Edits to a minibinder against an Rrf2 family transcriptional regulator

The target is an Rrf2 family transcriptional regulator.

Target sequence: MMPLSHRSLLAVAAVVDIALHARPSPVAAKFLAARHDLPPRHLETMLQALVRAGILKGVRGPRGGYELARERRRITAGDIARAAMQETSDETTPLPQSRLIDEVVGPALRRATDAFLGELDSVTVEDLCRQSEQKSVFGEIAQRADFTI

Starting binder sequence: DHSEDADEREERRRRAERVRQIFAEAFGELEEEFEEAEENGEEFSEEDMEAIEQVFEEIQAQFEFFMILLAALQ

The predicted pose of the binder on its target:
Amino acid sequence: MMPLSHRSLLAVAAVVDIALHARPSPVAAKFLAARHDLPPRHLETMLQALVRAGILKGVRGPRGGYELARERRRITAGDIARAAMQETSDETTPLPQSRLIDEVVGPALRRATDAFLGELDSVTVEDLCRQSEQKSVFGEIAQRADFTI
Amino acid sequence: DHSEDADEREERRRRAERVRQIFAEAFGELEEEFEEAEENGEEFSEEDMEAIEQVFEEIQAQFEFFMILLAALQ
Repeated sequence: MMPLSHRSLLAVAAVVDIALHARPSPVAAKFLAARHDLPPRHLETMLQALVRAGILKGVRGPRGGYELARERRRITAGDIARAAMQETSDETTPLPQSRLIDEVVGPALRRATDAFLGELDSVTVEDLCRQSEQKSVFGEIAQRADFTI
Repeated sequence: DHSEDADEREERRRRAERVRQIFAEAFGELEEEFEEAEENGEEFSEEDMEAIEQVFEEIQAQFEFFMILLAALQ
């Protein structure tokens, strides 16, 4: 299981890559996998999650692939992180029930998560694309996401 | 021209500080509850401690993700 931080970074890198490279044609999943040196199975699961979240859309055919489902400025890093978290929660075992977890630990985690997502909502794909004009932002993000323990 | 870059850098610095504060508040609340429980003589099971540790790791992972993203924007 990839840690949430790695899934979220990979998802952001994939969306930014698609935003930068889909202009005449959608970006095929194999180009994303090759460009970022990623396992294809892991990438496909993530791309499907991003499609379910309305961030990407798939295009069929020999020139098919993925493109943004919304304008760059209407997609936030928070939107992307939420999509990645939804996949992780499907795989996560529920915490044991206890008063400490229900009344202290769980609420603290929820407050931190909501606050992080709130800050991420101020960062758009447009912002990330603008900042990537020199060194590729997706390159740095992908390297961090590909971090192996 | 460079004044716009300075404004963007300052906003990113402010975001990083807000995220640090969120992290500090979450840990501070948990620490206060642990201190209060110890003062009351409460004992936590190994299962409770493992769940707490998992939550700390999750909060730290979220913080790490945000800080890496902000660093990439600089």

All structures and changes in binding described here come from computation, not from measurement.

Step 1. The starting design is the first reference, the design each edit is made on and compared with. Binder Ile68, in helix 2, rests against target Leu9 and Arg144. What does Ile68Val do?

Result: The edit is predicted to be tolerated, and the reference stays. Valine keeps target Leu9 and trades Arg144 for Ile141, so isoleucine's extra carbon seems dispensable.

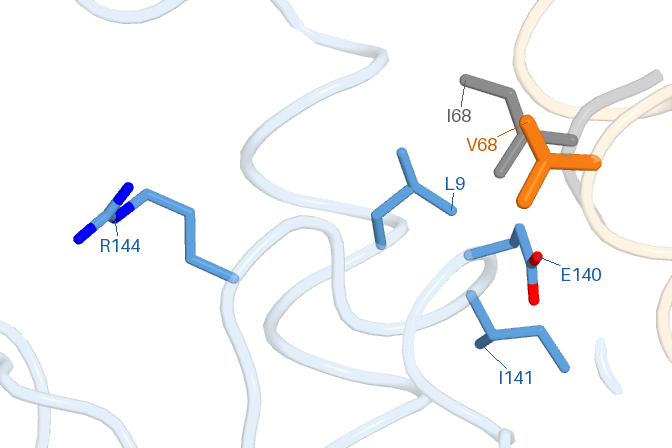
Ile68Val, with the old side chain gray, the new one orange, and target Leu9, Ile141 and Arg144 blue. Each close-up shows one of several predicted models, with close polar atoms joined by dashes; the discussion ignores those that don't recur across predictions.

Step 2. Binder Gln62, in helix 2, hydrogen-bonds to target Thr113. How does Gln62Arg fare?

Result: It is about level by the score and is not kept. The arginine cannot be placed reliably, so it is unclear whether anything replaces the hydrogen bond.

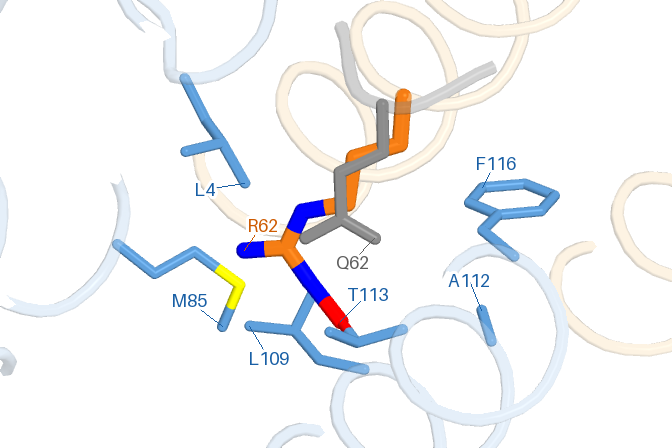
Gln62Arg beside target Met85, Thr113 and Phe116.

Step 3. In helix 1, binder Arg15 forms a hydrogen bond with target Ser122. What follows from Arg15Ser?

Result: The predicted effect is positive, and this design becomes the reference. Serine hydrogen-bonds to target Glu119, and binder Leu73 gains contact with target Asp127. A short polar side chain may let the binder settle more snugly.

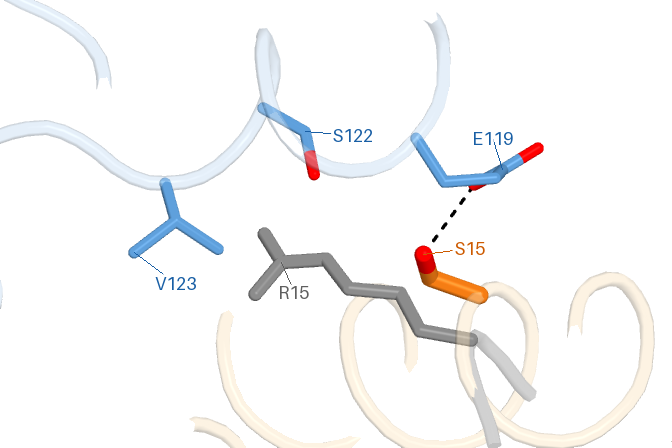
Arg15Ser with target Glu119, Ser122 and Val123.

Step 4. Binder Leu30, in helix 1, lies against target Val105. What is the effect of Leu30Gln?

Result: The edit is predicted to be very damaging and is discarded. The glutamine's position is uncertain, but a polar amide is probably a poor partner for the target's nonpolar valine.

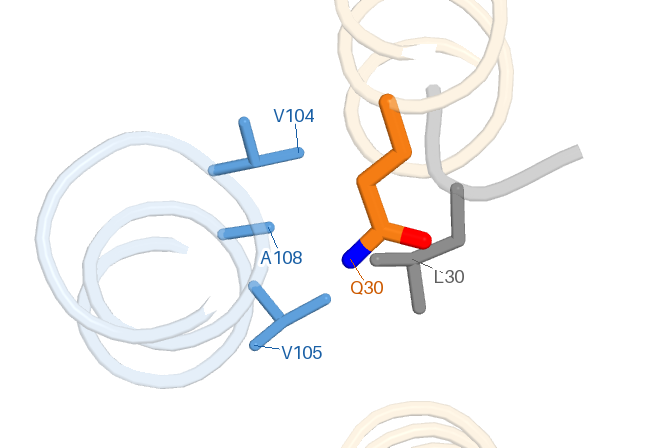
Leu30Gln near target Val104, Val105 and Ala108.

Step 5. Binder Glu64, in helix 2, has no consistent contact with the target. Does removing its charge with Glu64Gln matter?

Result: The edit is predicted to be harmless, and the reference is unchanged. Glutamine finds no steady partner either, and binder Phe65 loses its contact with target Ser5 at no evident cost.

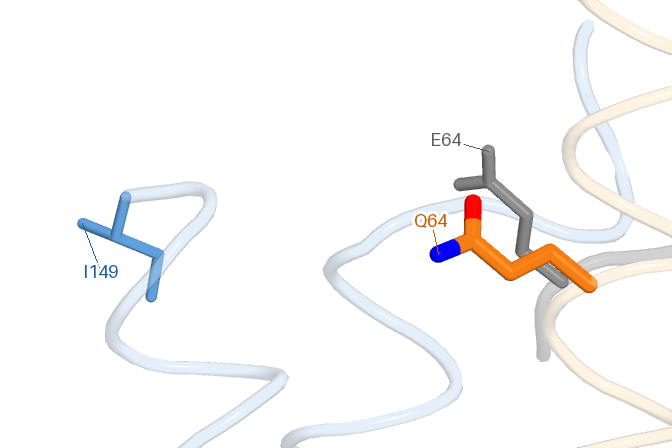
Glu64Gln shown with target Ile149.

Step 6. Binder Phe66, in helix 2, presses against target Glu119 and Leu120. How does Phe66Lys compare?

Result: It is far inferior by the score and is dropped. Lysine might in principle pair with the glutamate, but it takes no dependable position. The likely cost is putting a charge where a nonpolar group covers target Leu120.

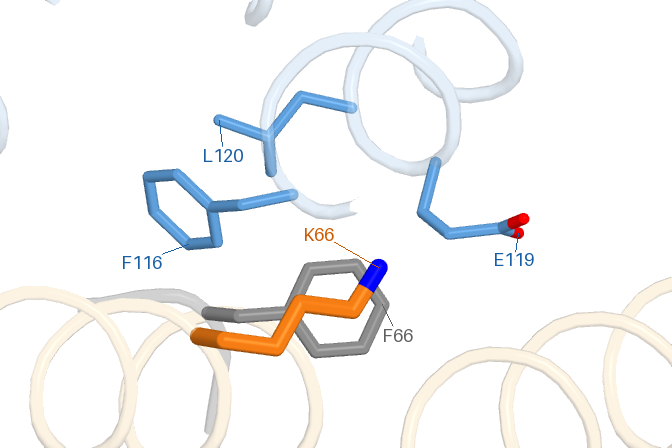
Phe66Lys with target Phe116, Glu119 and Leu120.

Step 7. Binder Phe65, in helix 2, sits among target Ser5, Ser8, Leu9, Val12 and Leu120. What happens with Phe65Met?

Result: The predicted effect is negative, so phenylalanine stays. Methionine's placement is unresolved. Although hydrophobic, its narrow, flexible chain may fill this site less well than a broad, rigid ring.

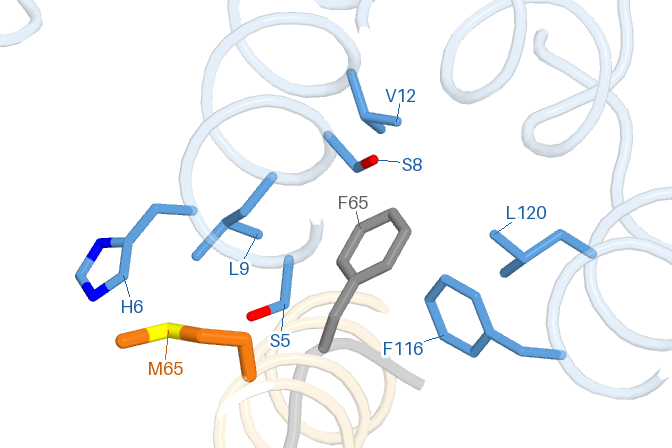
Phe65Met among target Ser5, Ser8, Leu9, Val12 and Leu120.

Step 8. Binder Val19, in helix 1, touches target Glu119 in the reference. What comes of Val19Ala?

Result: The edit is predicted to be helpful and joins Arg15Ser in the reference. Alanine only grazes target Phe116, so contacts do not explain the gain. Alanine suits a helix better than valine does, and its smaller size might also ease crowding.

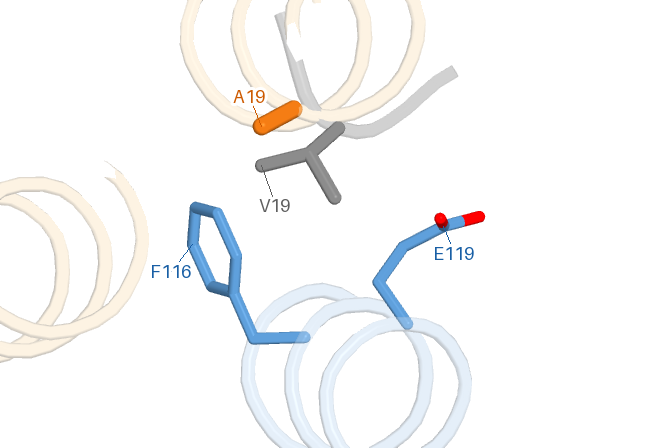
Val19Ala beside target Phe116 and Glu119.

Step 9. Binder Phe66 still meets target Glu119 and Leu120. How does Phe66Ile compare?

Result: It is superior by the score and is carried forward. Isoleucine keeps both contacts and adds target Phe116. Taken with the lysine edit, this suggests that the position needs a hydrophobic side chain of suitable shape, but not an aromatic ring.

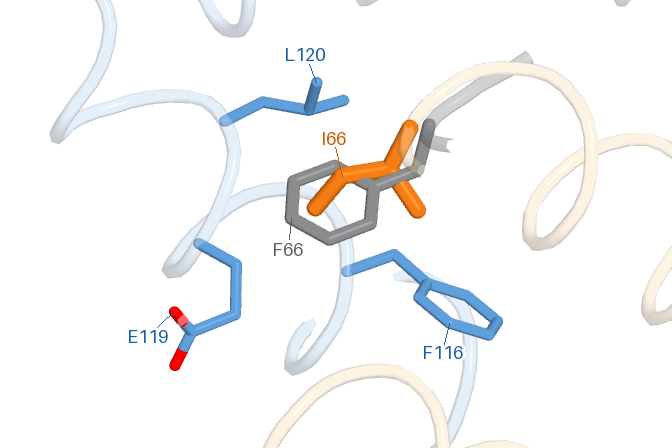
Phe66Ile with target Phe116, Glu119 and Leu120.

Step 10. Binder Asp48, early in helix 2, hydrogen-bonds to Ser98 in a target loop. What does Asp48Tyr do?

Result: The edit is predicted to be very harmful, and aspartate stays. Tyrosine leans on target Pro96 and Ser98 without the hydrogen bond, and distant binder Arg12 loses its bond to the backbone of target Ser122. The bulky ring may both remove a polar anchor and shift the binder.

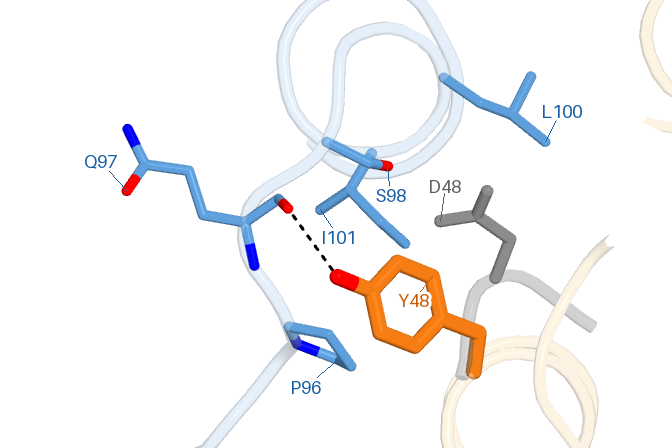
Asp48Tyr near target Pro96, Ser98 and Leu100.

Step 11. Binder Ala72, near the end of helix 2, makes only faint contact with target Gln131, Val137 and Ile141. What does Ala72Phe do?

Result: The edit is predicted to be advantageous and enters the reference. Phenylalanine nestles against target Leu128, Gln131, Ser132, Lys135 and Ile141, with backbone hydrogen bonds to Gln131 and Lys135. Binder Gln54 also picks up target Leu95. The ring probably fills space that alanine leaves empty.

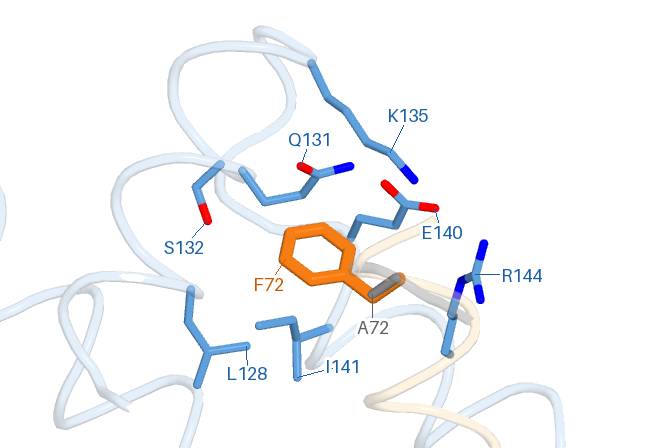
Ala72Phe among target Leu128, Gln131, Ser132, Lys135 and Ile141.

Step 12. Binder His2, at the start of helix 1, has no regular partner on the target. What follows from His2Asn?

Result: The predicted effect is neutral, and the edit is not kept. Asparagine makes no lasting contact either, as expected for a position away from the interface.

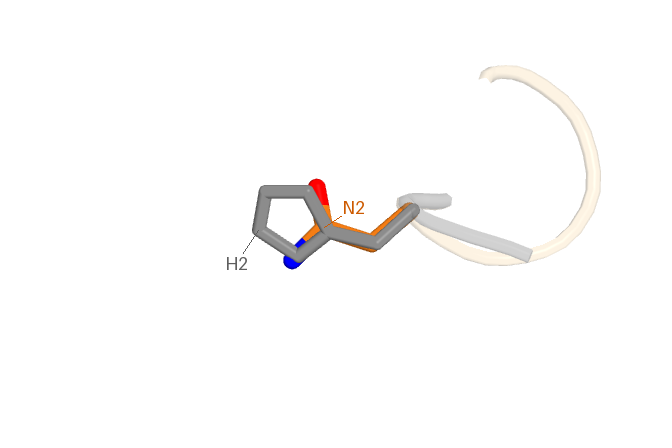
His2Asn, with no target residue near enough to draw.

Step 13. Binder Val55, in helix 2, contacts target Leu95, Val105 and Leu109. How does Val55Ala fare?

Result: The edit is predicted to be tolerated, and the reference stands. Alanine just brushes target Val105 and Leu109, while binder Ala51, Gln54 and Gln62 lose target Pro96, Leu95 and Met85, respectively. A new salt bridge from binder Glu42 to target Arg99 may offset those losses.

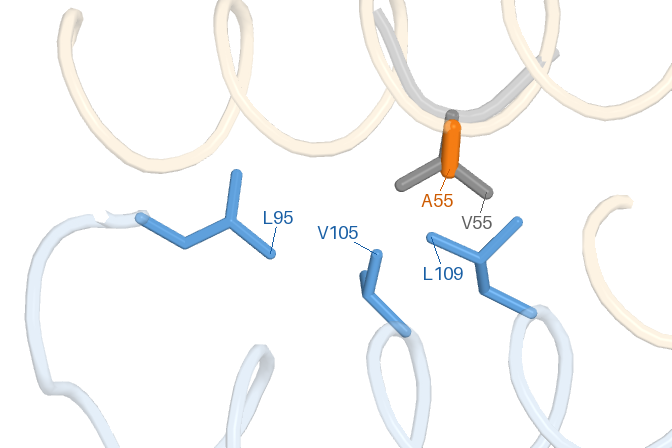
Val55Ala with target Leu95, Val105 and Leu109.

Step 14. Binder Phe72 lies against target Leu128, Gln131, Ser132, Lys135 and Ile141, with backbone hydrogen bonds to Gln131 and Lys135. What happens with Phe72Gln?

Result: It is inferior by the score, so the ring stays. Glutamine reaches only target Val137 and Ile141, and the backbone bonds disappear. Binder Gln62 loses target Met85, though binder Glu42 gains a salt bridge to target Arg99. Alanine and glutamine both trail phenylalanine, which points to a preference for nonpolar bulk.

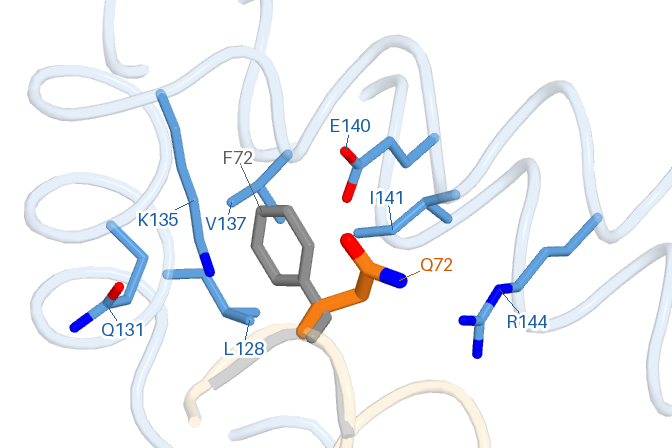
Phe72Gln among target Leu128, Gln131, Lys135, Val137 and Ile141.

Step 15. Binder Ile52, in helix 2, rests on target Leu100. What is the effect of Ile52Val?

Result: The edit is predicted to be harmless but is not adopted. Valine only skims target Leu100 and Val105, so slightly looser packing appears acceptable here.

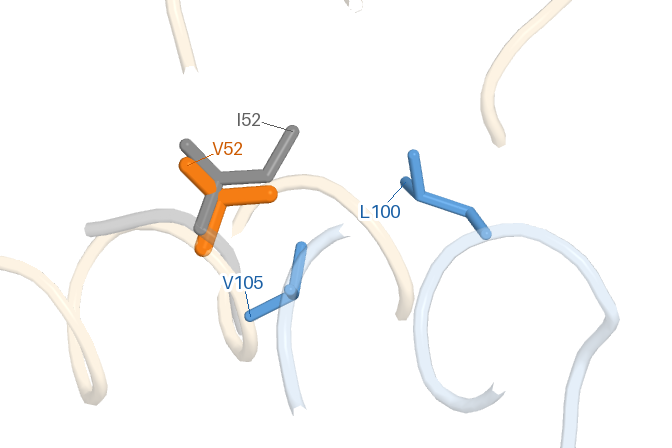
Ile52Val beside target Leu100 and Val105.

Step 16. Binder Ala61, in helix 2, lightly touches target Ser5. What comes of Ala61Gly?

Result: The two designs are about equal by the score, and alanine stays. Glycine has the same marginal contact, suggesting that the methyl group adds little.

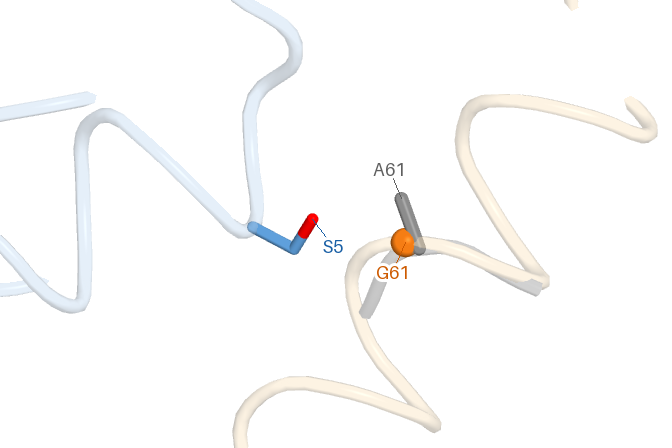
Ala61Gly next to target Ser5.

Step 17. Binder Leu73, at the end of helix 2, fits against target Val123, Asp127, Leu128 and Gln131. How does Leu73Glu fare?

Result: The predicted effect is strongly negative, and leucine stays. Glutamate holds no stable contact with the target. Binder Arg12 loses its bond to the target Ser122 backbone and its salt bridge to Asp127, and binder Gln54 loses target Leu95. A carboxylate probably suits neither the nonpolar patch nor the like charge of target Asp127.

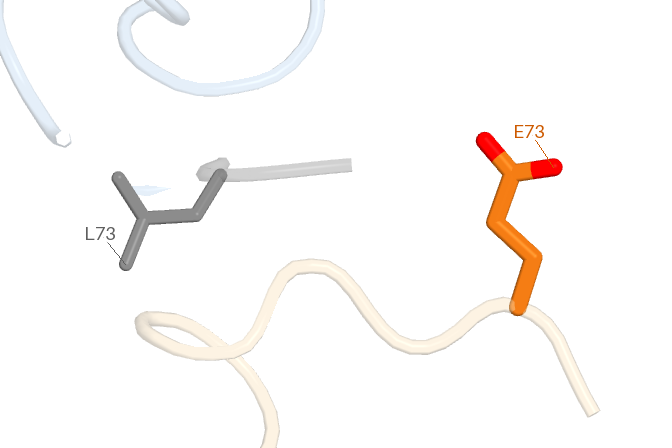
Leu73Glu, with the old binder overlaid on the new pose and no target residue near enough to draw.

The best design overall is the reference from step 11, which carries Arg15Ser, Val19Ala, Phe66Ile and Ala72Phe. It is far superior to the starting design by the score, and its interface is predicted with confidence.

Final binder sequence: DHSEDADEREERRRSAERARQIFAEAFGELEEEFEEAEENGEEFSEEDMEAIEQVFEEIQAQFEFIMILLAFLQ

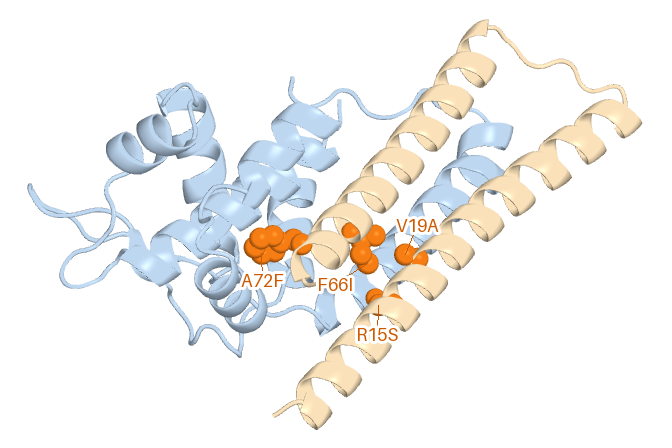
The whole final complex, with the target pale blue, the binder pale orange, and side chains that differ from the start as orange spheres.

The predictions favor a binder anchored by hydrophobic side chains toward the end of helix 2. Position 65 does better with phenylalanine than with methionine against target Leu9, Val12 and Leu120. Position 66 favors a branched isoleucine beside target Phe116 and Leu120, position 72 a large ring reaching target Leu128 and Ile141, and position 73 a leucine against target Val123 and Leu128.

At the other end of the interface, the predictions favor keeping binder Leu30 on target Val105 and a small hydrogen-bonding residue, binder Asp48, at target Ser98. In helix 1, small side chains do well near target Glu119 and Phe116, namely serine at binder position 15 and alanine at 19. Binder positions 52, 55, 61 and 68 each accept a smaller residue, and the edits tried at 2, 62 and 64 make little predicted difference.

The changes to avoid, on these predictions, are polar or charged side chains at binder positions 30, 66, 72 and 73, loss of the ring at 65, and a bulky ring in place of the hydrogen bond at 48.